# Swapping side chains on a minibinder for a bacterial NTPase

The target was an NTPase from a Deltaproteobacteria bacterium, possibly a single domain of the full protein.

Target sequence: MKKKIFITGKPRVGKTTLVKKILSSLPGVRVEGFYTEEVREGGRRVGFILKTTSGESFPLASLSGASPYRVGRYRVFLDGLDEVVRRMEESRGEADLLVIDEVGKMECFSETFVKFVRALLESEETVLLGTVALKGSGLIEEVKGHPSVDLVTLTEENREAVSGTLLPRLRRLLEGKGSISS

The starting binder was a 64-residue miniprotein with three helices: VPLTDEERRNALRRMEELYARLAELEREDSEAAAREFDEIEDEAMEVSILLPTDELNEFYDRRQ

The predicted pose of the binder on its target:
Amino acid sequence: MKKKIFITGKPRVGKTTLVKKILSSLPGVRVEGFYTEEVREGGRRVGFILKTTSGESFPLASLSGASPYRVGRYRVFLDGLDEVVRRMEESRGEADLLVIDEVGKMECFSETFVKFVRALLESEETVLLGTVALKGSGLIEEVKGHPSVDLVTLTEENREAVSGTLLPRLRRLLEGKGSISS
Amino acid sequence: VPLTDEERRNALRRMEELYARLAELEREDSEAAAREFDEIEDEAMEVSILLPTDELNEFYDRRQ
Repeated sequence: MKKKIFITGKPRVGKTTLVKKILSSLPGVRVEGFYTEEVREGGRRVGFILKTTSGESFPLASLSGASPYRVGRYRVFLDGLDEVVRRMEESRGEADLLVIDEVGKMECFSETFVKFVRALLESEETVLLGTVALKGSGLIEEVKGHPSVDLVTLTEENREAVSGTLLPRLRRLLEGKGSISS
Repeated sequence: VPLTDEERRNALRRMEELYARLAELEREDSEAAAREFDEIEDEAMEVSILLPTDELNEFYDRRQ
């Protein structure tokens, strides 16, 4: 059974919402990871932050600041993501489940992140729930085509069906790892 | 696989179309315009991943 589950789909289709819904249904599971979230001011998007599963926030992208990494209007800052990755690496032996939202174009500027995800894909022990951009190159396409990855395409029409399929599968993976009781 | 020259030109043309729409929406002050702005911006960011970094930086620089 494949231990890495990645959800892909169009922007704004609800990938992050589905991940959070699944996690809320796994009480007692030790989760390490992060979500990418928008920052808004006056009803307008002005940037992105990383929010860890422990509740900490780190800047990812903003309309201003000094950075050679750009996506659209945003300057992308790698220090926060690199720190989150370091923390995940230190704690992965104690985690039952790793969460990565998202393997996307901003995150993929970080060589540290790219190397980390590649290592996770090669690990036989790691159970990973992630999201990945619908379109992309490099690591984004590697994730979608990797033999250890079960790739699920989320649409507005299939959200409930996908939820109903993923949760039992994730529970079986965690039971096989000994992280929860059958 | 690298884009062909035609695919690259099509992506740039699409980027120009999307950014023209963003400029229109930026001048509107409504929740509907803000929501559409985000949708168009998300599409532009998806298209942008198909292009080389230096070409993207030239594209962005022309709009500053």

The target's site was rich in positive charge. Its strands supplied Arg40, Arg44, Arg45 and Arg70, along with Val71 and Tyr74. Loops added Pro11, Arg12, Gly72, Arg73, Lys105 and Lys135, and a helix contributed Phe109.

All structures and binding effects here came from computation, with nothing measured in a laboratory. Each design was built on and compared with the baseline, the best binder up to that point. Swaps always refer to binder residues.

## 1. Glu41Arg and Asp42Glu

In helix 2, Glu41 formed salt bridges with the target's Arg45 and Arg73, and hydrogen-bonded to and packed against its Tyr74. Asp42 paired with target Arg12 and Arg45 and touched Pro11.

Predicted binding was far weaker, and no reliable bound structure emerged. Placing an arginine among arginines probably turned attraction into repulsion, although this design could not separate the swaps.

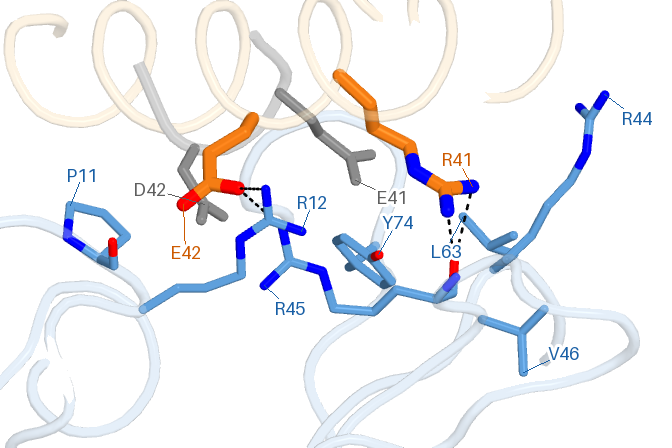
Glu41Arg and Asp42Glu near target Arg12, Arg45 and Tyr74, with old side chains gray, new ones orange and target residues blue. Only one of the repeated predictions is pictured each time, with dashes for its possible hydrogen bonds; some don't hold up in repeat predictions, and the text doesn't count them.

## 2. Glu28Phe, Glu41Arg and Gln64Arg

Glu41 again started from its salt bridges. The backbone of Glu28, in a loop, hydrogen-bonded to target Arg44, while terminal Gln64 had no lasting contact.

Predicted affinity fell sharply, again without a trustworthy pose. The swap shared with design 1, Glu41Arg, was the likeliest cause.

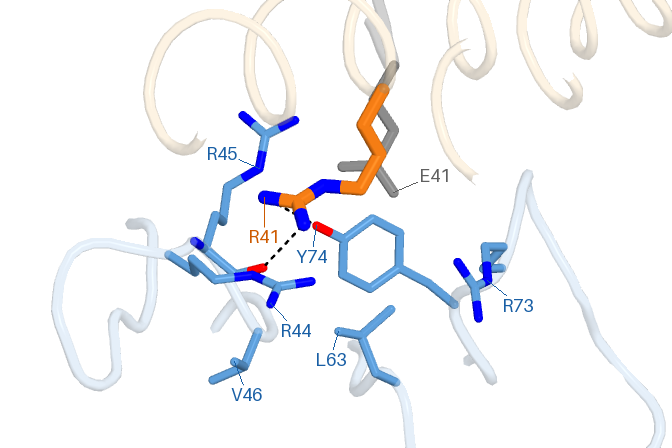
Glu41Arg near target Arg45, Arg73 and Tyr74.

## 3. Leu25His

Leu25, in helix 1, only grazed target Arg44.

The design was predicted to bind worse. His25 made no stable contact, and elsewhere the binder lost packing on Arg44 and Arg73, plus Asp42's salt bridge to Arg12. The more polar ring may have disturbed how the binder's helices sat together.

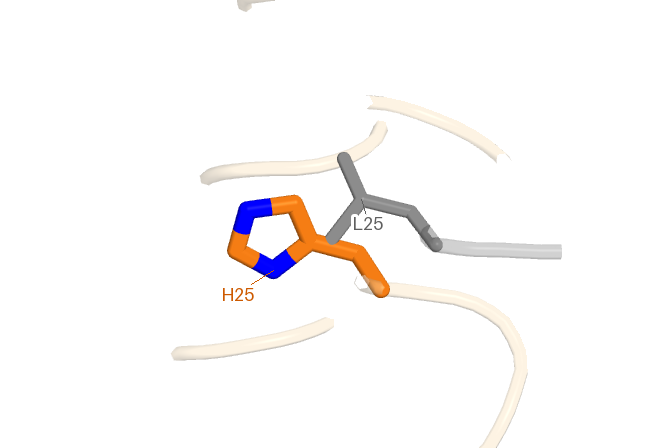
Leu25His, with no target residue near enough to show.

## 4. Met45Ser and Tyr60Gln

Met45, in helix 2, rested on the target's Val71 and Tyr74. Tyr60, in helix 3, lay against target Arg70 and Gly72 and hydrogen-bonded to the Gly72 backbone.

Together the swaps were predicted to be harmful. Gln60 kept the hydrogen bond but lost the packing, and Ser45 scarcely reached the target. Smaller, more polar side chains probably left too much surface uncovered.

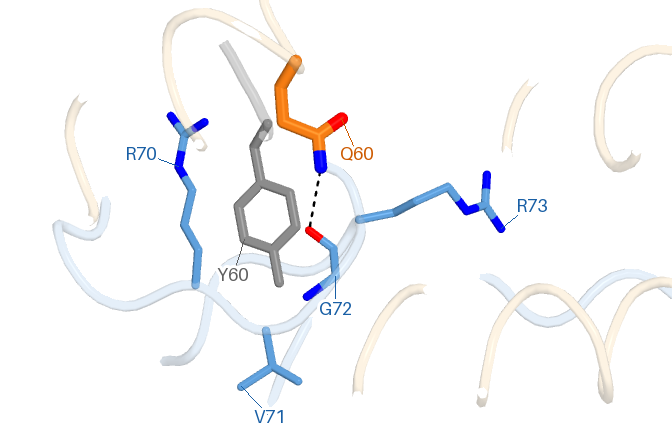
Tyr60Gln beside target Arg70, Val71, Gly72 and Arg73.

## 5. Glu41Asp

This swap shortened the acid that contacted the target's Arg45, Arg73 and Tyr74.

Predicted binding was stronger, and the design became the baseline. Asp41 kept all those interactions, while binder Tyr19 gained contact with Arg73 and Asp38 with Arg12. Other contacts, including Asp61's salt bridge to Arg70, disappeared. The shorter, less flexible acid may have seated the helix better while preserving its charge.

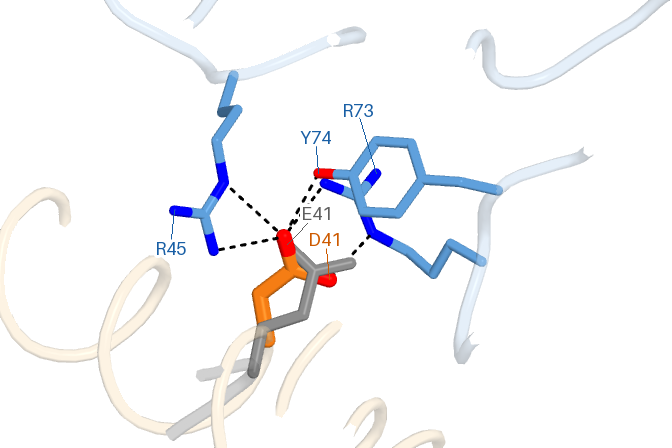
Glu41Asp among target Arg45, Arg73 and Tyr74.

## 6. Leu25Ile

Leu25 still lay at the fringe of target Arg44.

The swap was predicted to be harmless, and the baseline stayed. Ile25 was equally peripheral, though helix 3 gained packing on Arg70 and Arg73. Compared with histidine, this suggested that an aliphatic side chain suited the position.

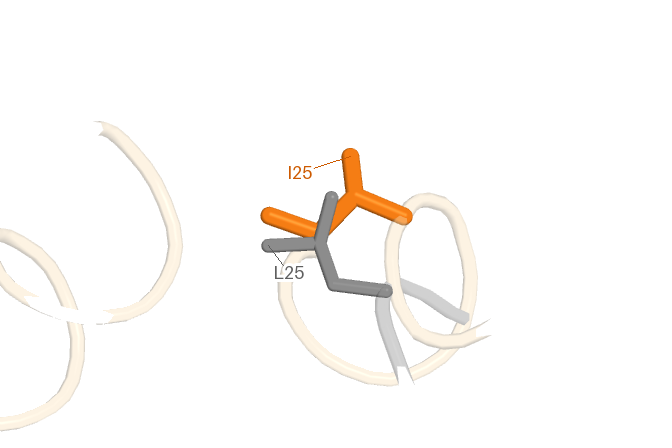
Leu25Ile, with no target residue within drawing range.

## 7. Phe37Leu and Ala44Ser

In helix 2, Phe37 leaned on target Arg73, and Ala44 brushed target Gly72.

Predicted affinity fell. Leu37 hardly reached Arg73 and Ser44 added nothing, although binder Glu26 gained a salt bridge to Arg73. Flat rings pack well against arginine, so losing one may have mattered, as may serine's weaker preference for helices.

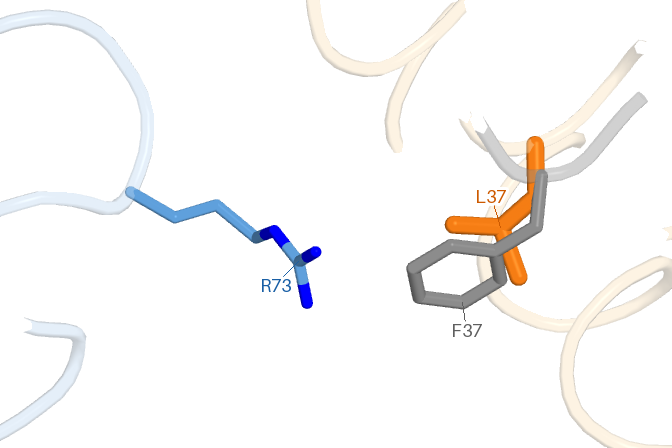
Phe37Leu next to target Arg73.

## 8. Glu26Asp and Phe37His

Glu26, in helix 1, made only glancing contact with target Arg44, and Phe37 packed against target Arg73.

Predicted binding was about unchanged, so neither swap was kept. Asp26 formed a salt bridge with Arg44, and His37 shifted onto that same arginine. These contacts may have offset the packing lost at Arg73.

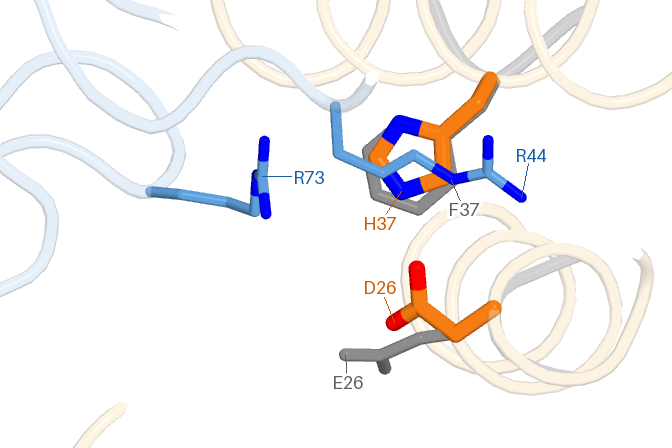
Phe37His and Glu26Asp with target Arg44 and Arg73.

## 9. Glu26Tyr, Glu46Tyr and Thr53Gln

Glu26 skimmed target Arg44, and Glu46, in helix 2, skimmed target Lys135. Thr53, in helix 3, had no persistent contact.

This design was predicted to bind better, and all three swaps entered the baseline. Tyr26 packed on Arg44, and Tyr46 on Pro11 and Lys135. Gln53 hydrogen-bonded to the Arg70 backbone and lay against Arg70 and Phe109. Larger side chains apparently extended the interface, though none could be credited alone.

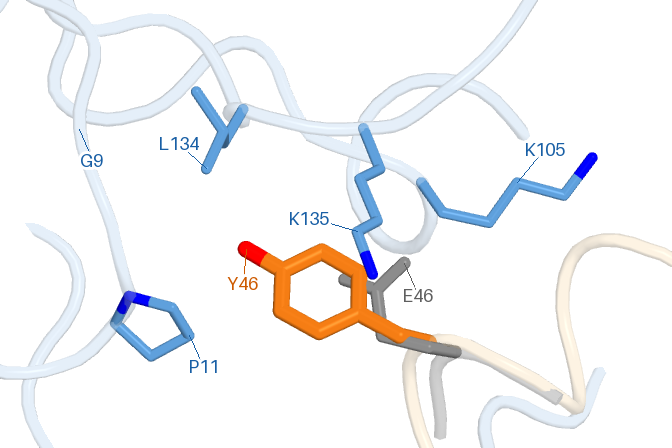
Glu46Tyr near target Pro11, Lys105 and Lys135.

## 10. Leu25Phe and Asp38Pro

Leu25 remained marginal to target Arg44, whereas Asp38, in helix 2, formed salt bridges with target Arg12 and Arg40.

The combination was predicted to be damaging. Pro38 packed on Arg12, and the backbones of Pro38 and Phe25 hydrogen-bonded to Arg12 and Arg44, respectively. Position 38's salt bridges were gone, however, and proline probably strained the helix. A bulkier residue 25 may also have contributed.

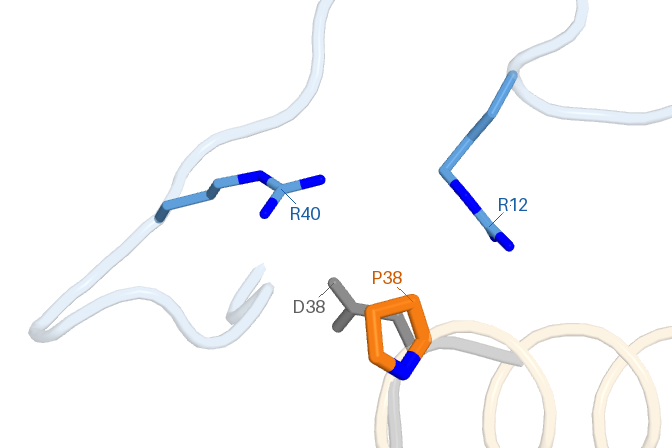
Asp38Pro beside target Arg12 and Arg40.

## 11. Tyr26Phe, Glu28Gly and Asp41Thr

Tyr26 rested on target Arg44, which Glu28 barely reached. Asp41 engaged the target's Arg45, Arg73 and Tyr74.

Predicted affinity dropped steeply, leaving no dependable pose. As in designs 1 and 2, position 41 had lost its negative charge, the most plausible explanation despite the accompanying swaps.

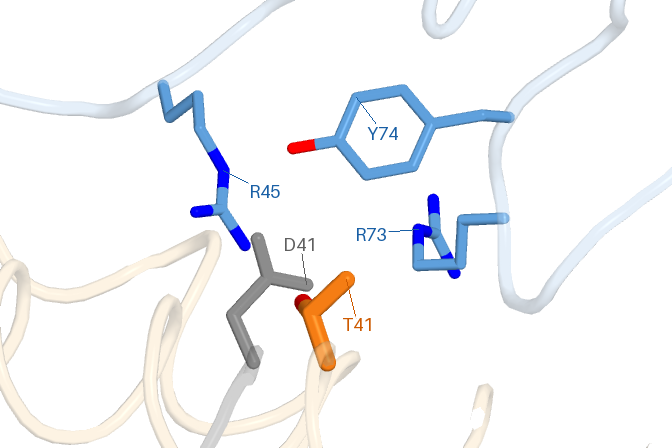
Asp41Thr among target Arg45, Arg73 and Tyr74.

## 12. Tyr46Trp and Gln53Trp

Tyr46 covered the target's Pro11 and Lys135. Gln53 touched target Arg70 and Phe109 and hydrogen-bonded to the Arg70 backbone.

The design was predicted to bind much worse. Trp46 retained only Lys135, while Trp53 moved to Pro68 and Tyr69, bonding to the Pro68 backbone. Binder Tyr60 also lost its packing on Arg73. One or both tryptophans were probably too bulky for the previous fit.

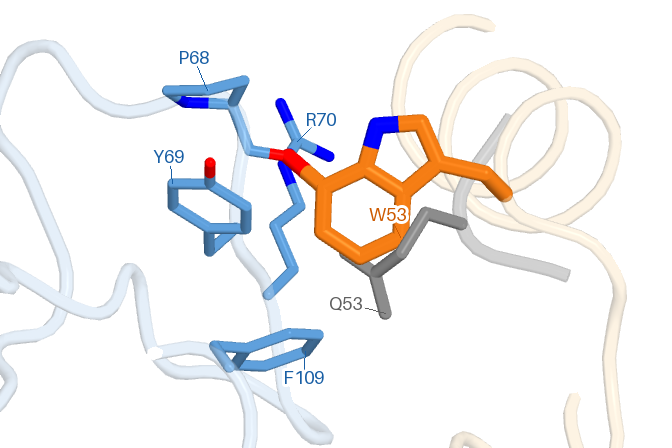
Gln53Trp near target Pro68, Tyr69, Arg70 and Phe109.

## 13. Tyr19Glu and Tyr46Asp

Tyr19, in helix 1, had no consistent target contact in this baseline. Tyr46 lay on target Pro11 and Lys135.

Predicted affinity rose, and both swaps were carried forward. Asp46 formed a salt bridge with Lys105, while Glu19 just reached Arg73. Binder Ile49, Gln53 and Tyr60 also gained contacts. The new salt bridge was a plausible cause, but both acids suited this positive surface.

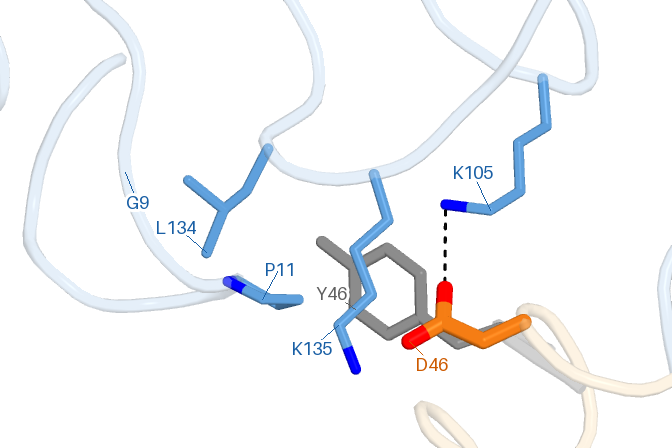
Tyr46Asp near target Pro11, Lys105 and Lys135.

## 14. Asp42Glu

Asp42 touched target Pro11 and paired with target Arg12 and Arg45.

Tested alone, the swap was predicted to be tolerated, and the baseline stood. Glu42 kept Pro11 and Arg45, and binder Asp38 took over the Arg12 salt bridge. Either acid seemed adequate, further implicating Glu41Arg in design 1.

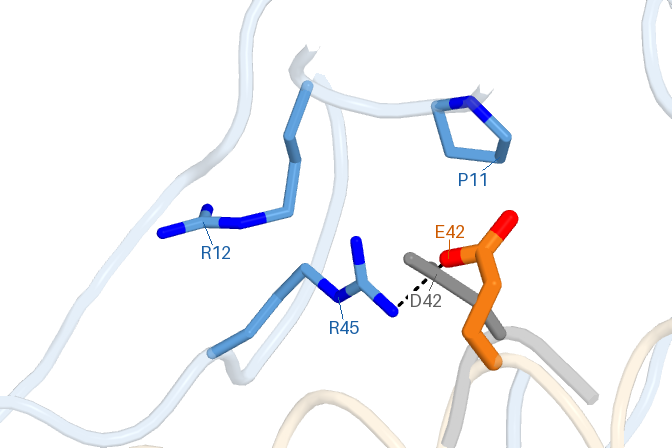
Asp42Glu with target Pro11, Arg12 and Arg45.

## 15. Asn10Ala, Ala32Glu and Ile49Thr

Asn10, in helix 1, and Ala32, in helix 2, had no steady partners on the target. Ile49, in helix 2, packed against target Val71 and Lys105.

Predicted affinity hardly moved, and the swaps were not retained. Ala10 and Glu32 stayed out of contact, and Thr49 kept only Lys105. Packing on Val71 seemed dispensable at this position.

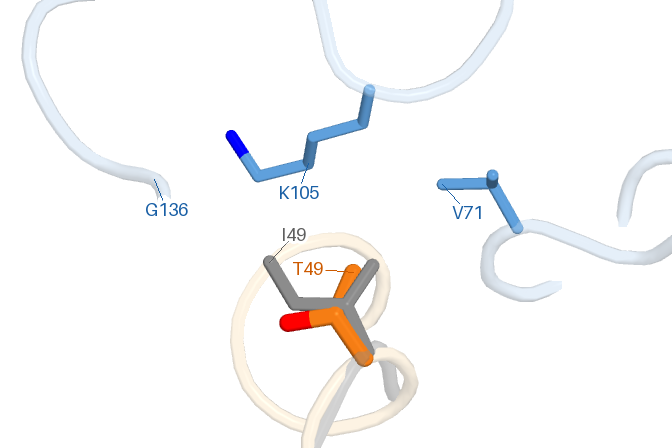
Ile49Thr near target Val71, Lys105 and Gly136.

## 16. Asp46Tyr, Ser48Gly and Tyr60Asp

Asp46 paired with target Lys105, and Ser48, in helix 2, hydrogen-bonded to the target's Gly72 backbone. Tyr60 spanned target Arg70, Gly72 and Arg73, bonding to the Arg73 backbone.

Predicted binding became much weaker. Tyr46 returned to Lys135, Gly48 lost contact, and Asp60 barely met Arg70. The losses probably added up, and an acid at 60 appeared a poor substitute for a ring, even beside arginines.

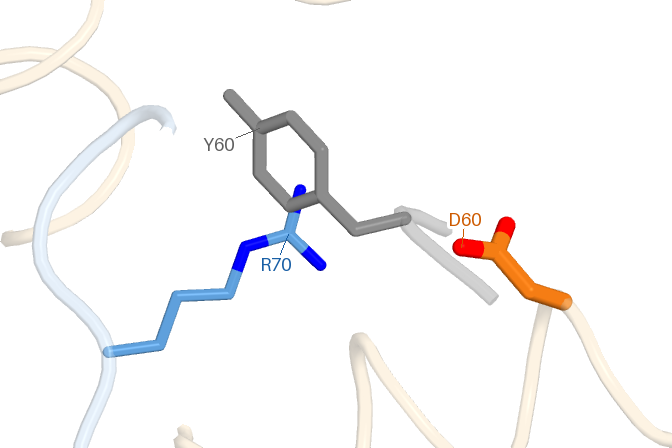
Tyr60Asp near target Arg70, with the old binder overlaid on the new pose.

## 17. Tyr26Arg

Tyr26 packed on target Arg44 and hydrogen-bonded to it through the binder's backbone.

The swap was predicted to be neutral, leaving the baseline in place. Arg26 preserved both interactions despite the like charges of Arg44 and Arg73 nearby. Neither interaction required tyrosine, and water may have screened the repulsion at this edge.

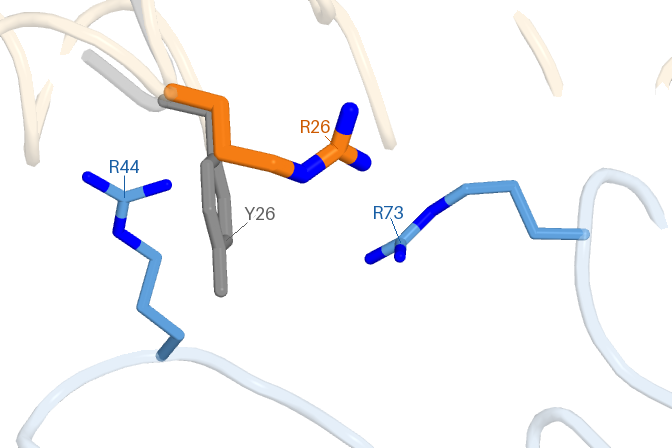
Tyr26Arg beside target Arg44 and Arg73.

## 18. Ser48Asp and Leu56His

Ser48 hydrogen-bonded to the target's Gly72 backbone, and Leu56, in helix 3, rested against target Arg70.

These swaps were predicted to be severely damaging. Yet both new residues bonded to the Gly72 backbone and packed on Val71, and His56 still touched Arg70. Binder Asp46, Ile49 and Gln53 lost some packing, but the contacts did not explain so large a drop. Burying polar groups may have been costly.

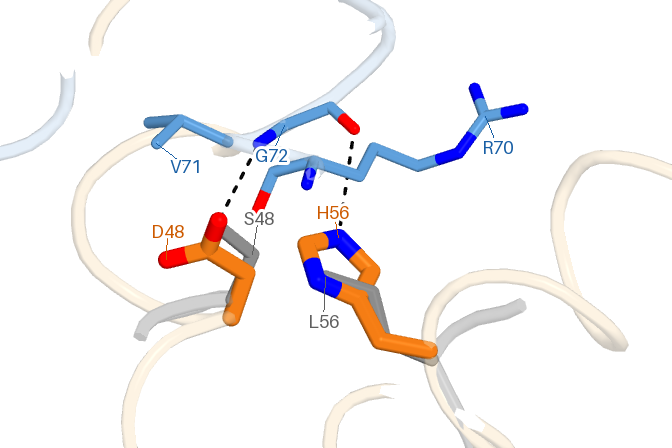
Ser48Asp and Leu56His against target Arg70, Val71 and Gly72.

## What this target wants from a binder

Design 13 was the best overall, with a confidently modelled interface and far stronger predicted binding than the start. Its net swaps were Tyr19Glu, Glu26Tyr, Glu41Asp, Glu46Asp and Thr53Gln.

Final sequence: VPLTDEERRNALRRMEELEARLAELYREDSEAAAREFDEIDDEAMDVSILLPQDELNEFYDRRQ

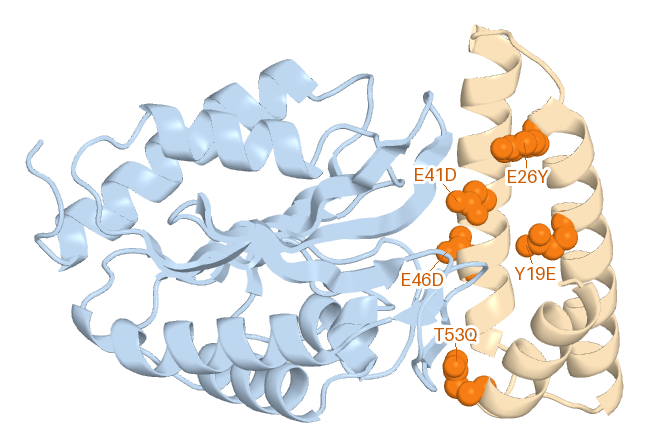
The final complex, with the target pale blue, the binder pale orange and side chains that differ from the start as orange spheres.

The predictions favored acids along helix 2. The clearest case was binder position 41, where aspartate outdid glutamate against the target's Arg45, Arg73 and Tyr74. Asp38 faced Arg40 and Arg12, either acid served at 42, and Asp46 met Lys105.

Around these charges, the favored binder packed Met45 on the target's Phe48, Val71 and Tyr74, Phe37 on Arg73, and Leu56 and Tyr60 on Arg70. Ser48, Gln53, Asn57 and Tyr60 hydrogen-bonded to the target's backbone between Pro68 and Arg73. Position 25 suited leucine or isoleucine, while 26 and 49 were more forgiving.

The predictions argued against histidine at 25 and, above all, against removing the acid at 41. They also disfavored proline at 38, tryptophans at 46 and 53, smaller polar residues at 45 and 60, and Asp48 with His56. Apart from His25, these warnings came from combined swaps, so each residue's share remained uncertain.